# Interface replacements in a minibinder against a phage tail protein

Target, a phage tail protein from Enterobacterales (possibly one domain of it): MKFRLKSCCYMLASGLTLVAVSPGAMATCSADSPYIGSVCFTAAAYCPMGYLAAEGQTIQINSYQALYSLLGTRYGGDGRATFQLPDLRGRSPIGQGQGPGLTDAPMGSTRGNEKVTLTVAQMPLHSHLATLSPTPGTTVVVNATENAGVSAAPSAANNQLAAASTPAARIYAPAGGTQVPLGGVSGGGSGGTITVQPNGSSQPFDTIPPQIALKACIASLGIYPTRD

Starting binder, 91 residues: GKEDLLEMFEKILRILRALIKEFSDKELKREALTYYLIMVNLLDMMKESKDPERIKALKRLFKEQMKEFLKVYFKDNGKEFDFDVDEFFDQ

Predicted complex (target, then binder):
Amino acid sequence: MKFRLKSCCYMLASGLTLVAVSPGAMATCSADSPYIGSVCFTAAAYCPMGYLAAEGQTIQINSYQALYSLLGTRYGGDGRATFQLPDLRGRSPIGQGQGPGLTDAPMGSTRGNEKVTLTVAQMPLHSHLATLSPTPGTTVVVNATENAGVSAAPSAANNQLAAASTPAARIYAPAGGTQVPLGGVSGGGSGGTITVQPNGSSQPFDTIPPQIALKACIASLGIYPTRD
Amino acid sequence: GKEDLLEMFEKILRILRALIKEFSDKELKREALTYYLIMVNLLDMMKESKDPERIKALKRLFKEQMKEFLKVYFKDNGKEFDFDVDEFFDQ
Repeated sequence: MKFRLKSCCYMLASGLTLVAVSPGAMATCSADSPYIGSVCFTAAAYCPMGYLAAEGQTIQINSYQALYSLLGTRYGGDGRATFQLPDLRGRSPIGQGQGPGLTDAPMGSTRGNEKVTLTVAQMPLHSHLATLSPTPGTTVVVNATENAGVSAAPSAANNQLAAASTPAARIYAPAGGTQVPLGGVSGGGSGGTITVQPNGSSQPFDTIPPQIALKACIASLGIYPTRD
Repeated sequence: GKEDLLEMFEKILRILRALIKEFSDKELKREALTYYLIMVNLLDMMKESKDPERIKALKRLFKEQMKEFLKVYFKDNGKEFDFDVDEFFDQ
């Protein structure tokens, strides 16, 4: 009877031992002695016992001396009576420091914008079609002088159409009749304006990817982390 | 001066580190180690600060941690804590 009871107790103890499998380490809030200053996320509406919501609040150094000795005033506060927690609301945490080819991210710094308004310098190279609307009635004026001509050939000194030196050269007539264009005349380009209307309204747009909000918590109680 | 203050705190920390080795109770030893580690970080914060008011606050916190350490140490040795840390630092 006593021997049989001991055998049953060993079988029950062995069964309990087989069930005691340790859970894996996760990025969730541990119930069991977290390192003070650890950050975790929960889908619950509140942080568990021993954690504070990481919402940038000002807290008293005297109430959280261990946490203060780890955070200092990196997230704000006067460092005499108060300090601040990190504010993870609407922010993704990143590794501090400077990785190769990256911008430095000092501990406690914040960066990024939810909205952007483009400047001219930020626009891609582009062009617009432009159409000239010519001014009607632009004309070329070809003048002649009433002075008698002195040369049969044109030259730099004799370059103006003039009165014929003989009455037989009847090269002027009243306006009218069928017109034939005179060769060698050029110029009289269209005047006008090219108006390029402004485009765009400088409206800000969102830079936020799809995201889901969880409760961010920081351990205020637990194991004090050792340093080297 | 500041340098003299920091040297005194470093001497205190060396003494407290030696006292940790004398603990017989594992739970009290762990608690004392926590107070010691907090004091180490507070001293580093004092070394980095140039603000006299912040250094004053850090000194106060250091004294408070030392009080908690000594309470735990004398509990392990079976004696009640009856040491005025504030008077010690005011000398």

The target site combined a helical patch (Ile61, Asn62, Gln65, Ala66, Tyr68 and Ser69) with two loop segments, Asp78 to Arg80 and Tyr224 to Asp228. The binder's second helix spanned the patch and the Tyr224 loop, while its third spanned the patch and the Arg80 loop. All structures and binding outcomes here were predicted from modeled interfaces, and none was measured.

## Variant 1

Changing binder aspartate 51 to serine, glutamate 64 to isoleucine and glutamine 65 to arginine sharply decreased predicted affinity relative to the starting design. Binder Asp51 had formed a salt bridge with target Arg80, and the other two had hydrogen-bonded to target Gln65. The variant could not be placed reliably, perhaps because these polar links were disrupted.

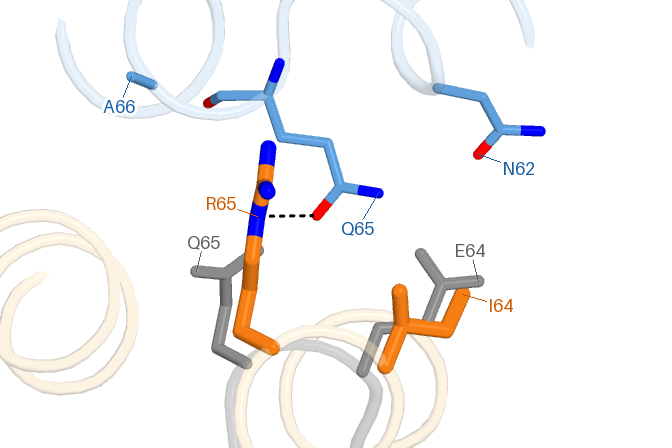
Binder glutamine 65 to arginine and glutamate 64 to isoleucine near target Asn62, Gln65 and Ala66, with old side chains gray, new ones orange and target residues blue. These views use one predicted model apiece and draw its polar contacts as dashes; the text goes by what most predictions agree on, which may be fewer bonds.

## Variant 2

Binder leucine 61 to lysine, with glutamine 65 to asparagine, was predicted to destabilize the complex greatly. The leucine had nestled among target Ile61, Gln65 and Tyr68, where burying a charge would probably be costly, and the shorter asparagine might not reach target Gln65. No dependable structure emerged to check either idea.

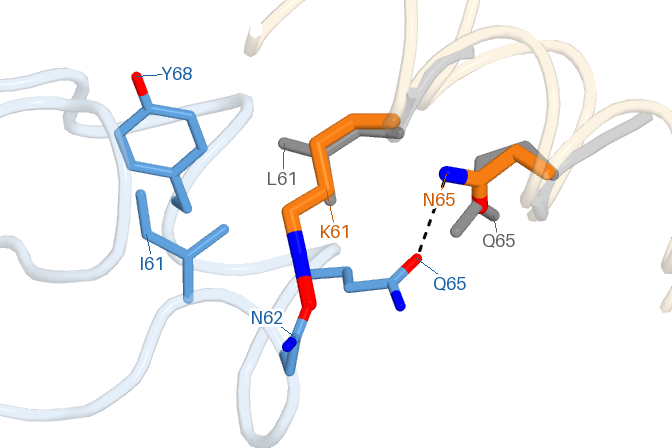
Binder leucine 61 to lysine and glutamine 65 to asparagine, beside target Ile61, Gln65 and Tyr68.

## Variant 3

Binder alanine 57 to arginine and glutamate 64 to lysine brought a large decrease in predicted affinity and left the binding mode uncertain. The small alanine had rested against target Arg80, so an arginine there may have caused crowding and charge repulsion. The lysine also put a hydrogen bond to target Gln65 at risk.

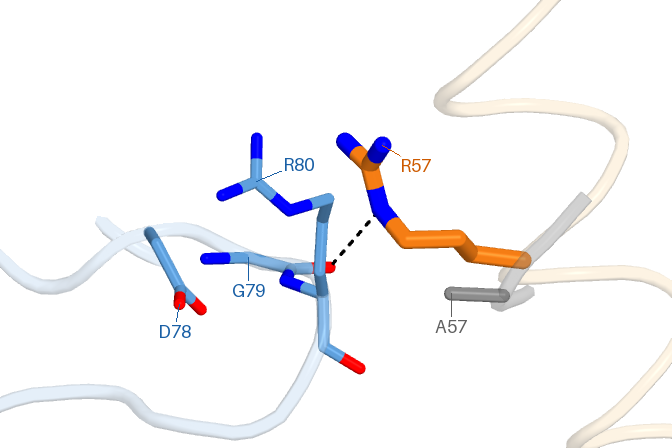
Binder alanine 57 to arginine, near target Asp78, Gly79 and Arg80.

## Variant 4

With binder arginine 54 to histidine, arginine 60 to glutamate and glutamate 64 to aspartate, predicted affinity stayed about the same. The histidine remained against target Gly79 and hydrogen-bonded to target Tyr68 instead of the Asp78 backbone. Binder positions 60 and 64 lost their hydrogen bonds to target Asn62 and Gln65. Either those bonds contributed little or the histidine compensated.

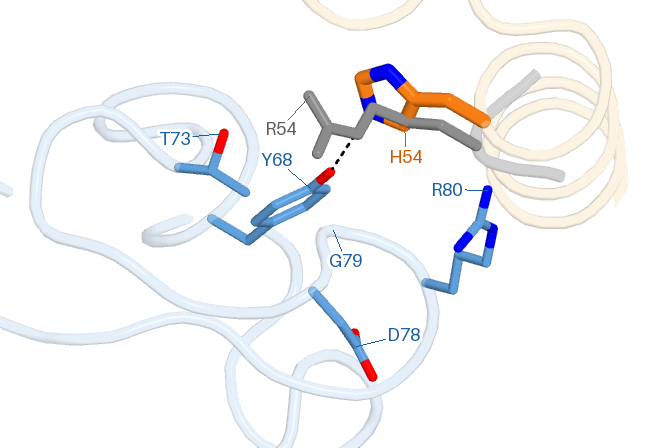
Binder arginine 54 to histidine, with target Tyr68, Asp78 and Gly79.

## Variant 5

Pairing binder isoleucine 38 to leucine with leucine 61 to tyrosine decreased predicted affinity. Both positions kept their partners, while the new leucine also reached target Ser69 and the tyrosine hydrogen-bonded to the target Arg80 backbone. These contacts did not explain the loss.

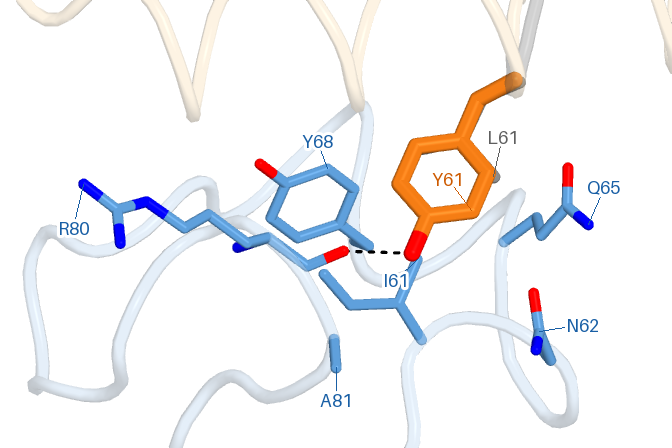
Binder leucine 61 to tyrosine, among target Ile61, Gln65, Tyr68 and Arg80.

## Variant 6

Binder methionine 45 to valine, arginine 54 to asparagine and leucine 61 to tyrosine were predicted to destabilize the complex severely. No trustworthy arrangement was found. The methionine had lain across target Tyr68 and Ser69, which valine may be too short to cover, but its effect could not be separated from the others.

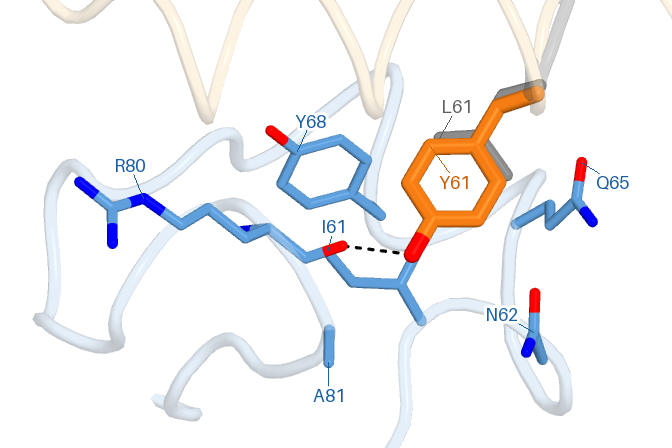
Binder leucine 61 to tyrosine, near target Ile61, Asn62, Gln65 and Tyr68.

## Variant 7

Binder leucine 37 to alanine and glutamate 64 to valine left predicted affinity essentially unchanged. The alanine still met target Tyr224 and Thr226, while the valine only grazed target Gln65. As in variant 4, the hydrogen bond from binder Glu64 appeared dispensable.

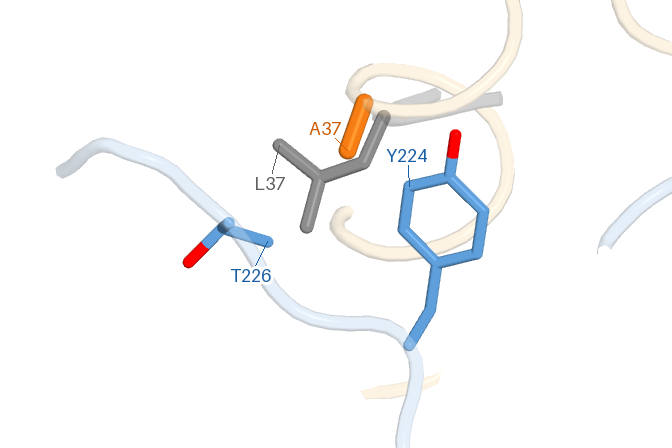
Binder leucine 37 to alanine, beside target Tyr224 and Thr226.

## Variant 8

After binder isoleucine 38 to threonine and glutamine 65 to alanine, predicted affinity decreased steeply, and the binder's placement was unresolved. Threonine offered less nonpolar surface to target Ala66 and Tyr224, and alanine could not keep the side-chain hydrogen bond to target Gln65. Either might have mattered. The starting design remained the current lead.

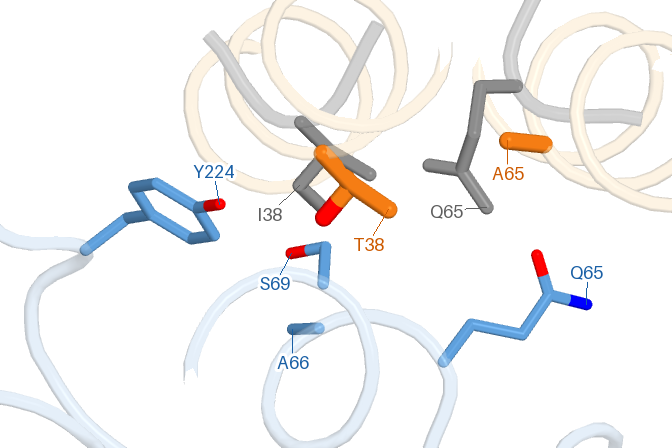
Binder isoleucine 38 to threonine and glutamine 65 to alanine, with target Gln65, Ala66 and Tyr224.

## Variant 9

A single replacement, binder leucine 37 to tyrosine, increased predicted affinity. The tyrosine preserved the contacts with target Tyr224 and Thr226 and extended to target Asp228, forming a hydrogen bond. Its ring probably suited the loop surface while carrying a hydroxyl within reach of the acidic residue. This variant became the current lead.

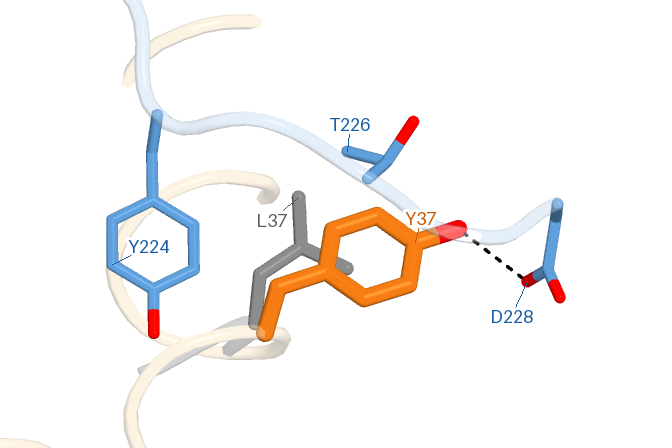
Binder leucine 37 to tyrosine, beside target Tyr224, Thr226 and Asp228.

## Variant 10

Binder isoleucine 38 to arginine was predicted to destabilize the complex relative to the current lead. The arginine touched the same target residues, Ala66 and Tyr224, but gained no hydrogen bond or salt bridge. An unpaired charge was probably a poor match for this largely nonpolar spot.

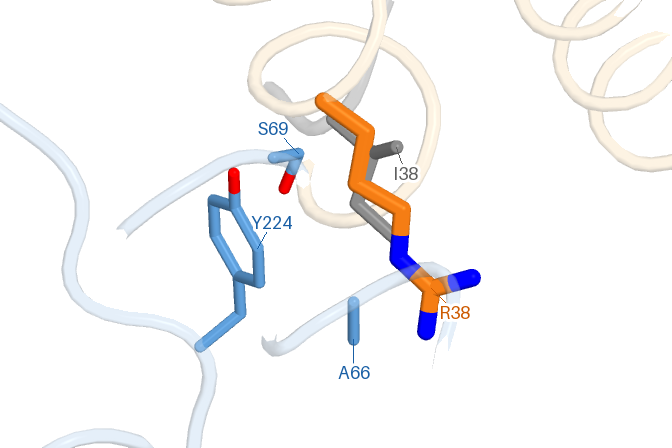
Binder isoleucine 38 to arginine, near target Ala66, Ser69 and Tyr224.

## Variant 11

Combining binder arginine 54 to phenylalanine with leucine 61 to methionine greatly decreased predicted affinity and gave no reliable bound structure. The ring may have fitted poorly beside target Asp78 and Gly79, or the flexible methionine may have filled the space by target Ile61 and Tyr68 less well than leucine.

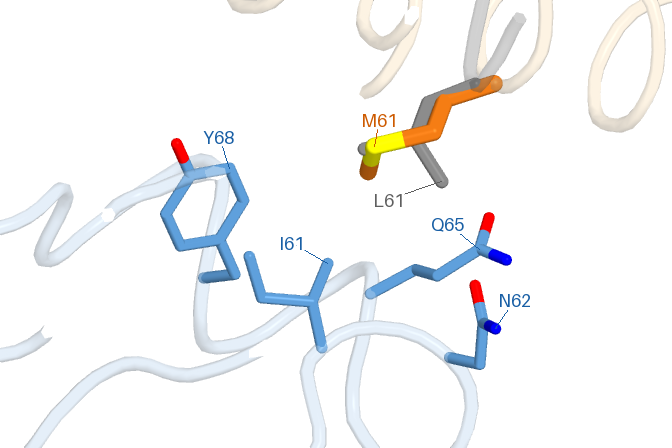
Binder leucine 61 to methionine, among target Ile61, Gln65 and Tyr68.

## Variant 12

Binder threonine 34 to isoleucine, leucine 42 to asparagine and arginine 54 to serine were predicted to destabilize the complex strongly. Position 34 stayed against target Tyr224, but the asparagine nearly lost target Ser69 and the serine only skimmed the target Arg80 loop. Those losses apparently outweighed new contacts elsewhere: a hydrogen bond from binder Tyr37 to the target Arg227 backbone, and binder Ile38 meeting target Ser69.

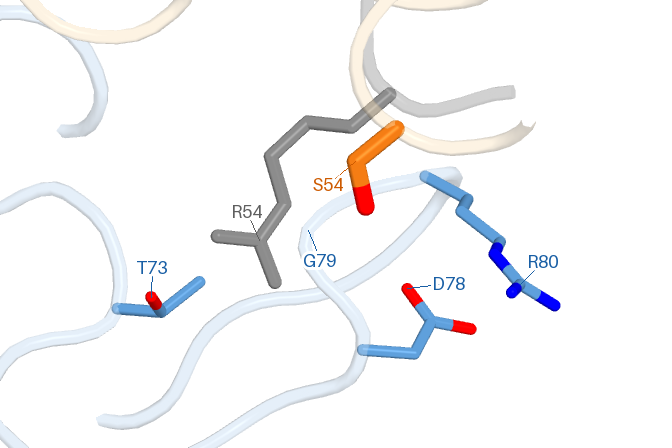
Binder arginine 54 to serine, near target Asp78, Gly79 and Arg80.

## Variant 13

With binder isoleucine 38 to methionine, arginine 54 to valine and aspartate 90 to asparagine, predicted affinity increased. The methionine retained target Ala66 and Tyr224 and also reached target Gln65. The valine stayed against target Gly79 without the hydrogen bond to target Asp78, and binder position 90 made no lasting contact before or after. Methionine's longer nonpolar reach was a plausible cause, though it was never tested alone. All three replacements joined Tyr37 in the current lead.

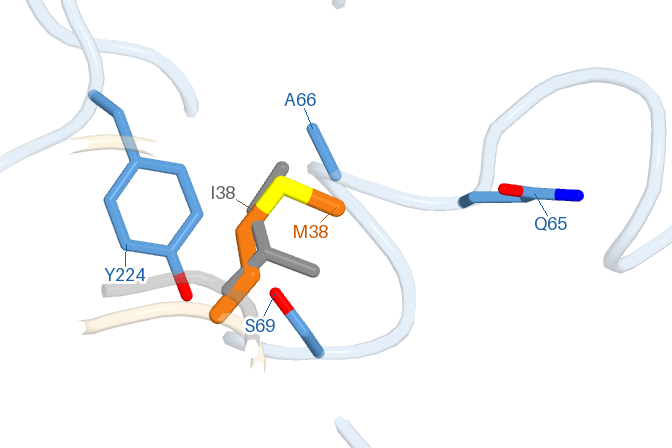
Binder isoleucine 38 to methionine, with target Gln65, Ala66 and Tyr224.

## Variant 14

Binder glutamate 80 to proline made no appreciable difference to predicted affinity. Neither residue engaged the target from this loop position, and the replacement was not kept.

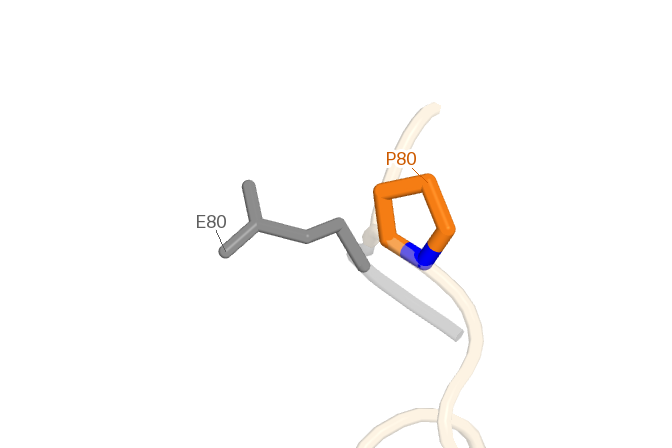
Binder glutamate 80 to proline, with no target residue close enough to draw.

## Variant 15

Binder leucine 42 to phenylalanine, together with glutamate 68 to lysine, was predicted to stabilize the complex. Where the leucine had met only target Ser69, the phenylalanine also lay against target Tyr68. The lysine brushed target Gln65, whereas the glutamate had lacked a steady partner. Contact between the aromatic rings seemed the likelier explanation, although the charge reversal could have contributed. Both replacements entered the current lead.

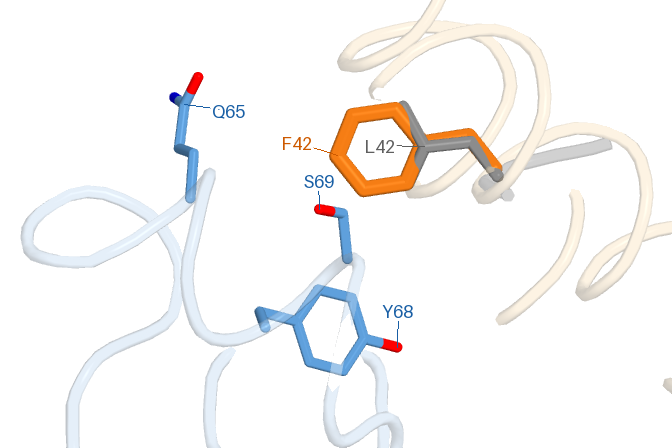
Binder leucine 42 to phenylalanine, beside target Gln65, Tyr68 and Ser69.

## Variant 16

Changing binder tyrosine 37 to phenylalanine and aspartate 44 to histidine sharply decreased predicted affinity, and the complex could not be modeled with confidence. Phenylalanine lacked the hydroxyl for bonding to target Asp228. Binder Asp44, originally salt-bridged to target Arg227, hardly reached it in the current lead. This pointed toward the lost hydroxyl, without ruling out harm from the histidine.

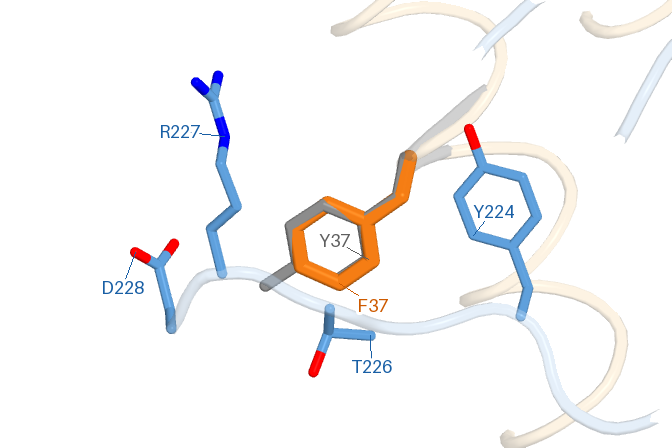
Binder tyrosine 37 to phenylalanine, laid onto the earlier design's pose, near target Tyr224, Thr226, Arg227 and Asp228.

## Variant 17

Binder threonine 34 to serine and methionine 38 to phenylalanine produced a large decrease in predicted affinity. The serine still touched target Tyr224, and the phenylalanine kept target Ala66 and Tyr224 but lost target Gln65. A rigid ring may have fitted less well than methionine, and the loss of threonine's methyl group may also have counted.

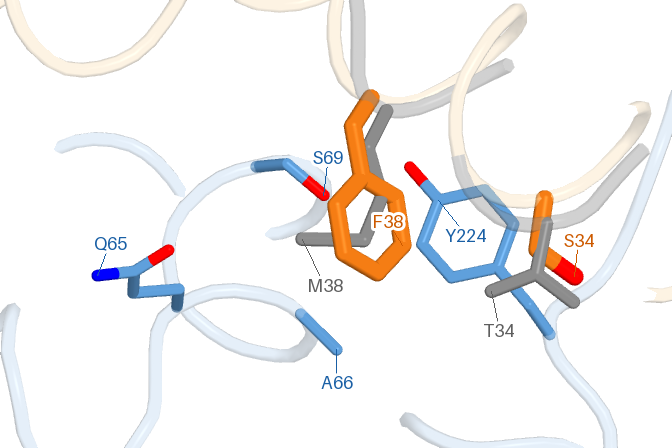
Binder methionine 38 to phenylalanine and threonine 34 to serine, with target Gln65, Ala66 and Tyr224.

## The final design

Variant 15 was the best overall, with a confidently modeled interface and far higher predicted affinity than the start. It carried Tyr37, Met38, Phe42, Val54, Lys68 and Asn90.

Final binder: GKEDLLEMFEKILRILRALIKEFSDKELKREALTYYYMMVNFLDMMKESKDPEVIKALKRLFKEQMKKFLKVYFKDNGKEFDFDVDEFFNQ

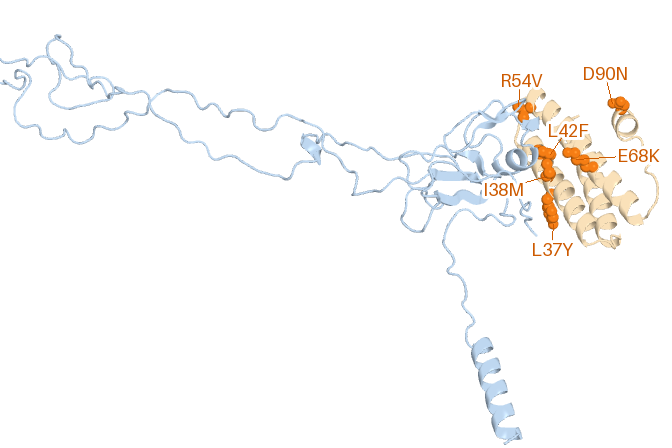
The whole final complex, with the target pale blue, the binder pale orange and side chains that differ from the start as orange spheres.

## What this target wants from a binder

On the binder's second helix, the predictions favored tyrosine at 37 to cover target Tyr224 and Thr226 and bond to Asp228. They also favored designs with a flexible nonpolar methionine at 38, over target Ala66, and an aromatic ring at 42, against target Tyr68. Binder Thr34, Met45 and Asn41, which hydrogen-bonded to target Tyr224, completed this face but were not tested individually.

On the third helix, the favored design kept a small alanine at 57 beside target Arg80, leucine at 61 against the helical patch, and glutamine at 65 bonded to target Gln65. Every variant altering these positions lost predicted affinity, although each carried other replacements too. Binder position 54 accepted valine or histidine, and the hydrogen bonds from 60 and 64 seemed less important.

The predictions argued against arginine at binder position 38 and, less directly, against a ring there, added positive charge at 57 or 61, and removing the hydroxyl from Tyr37.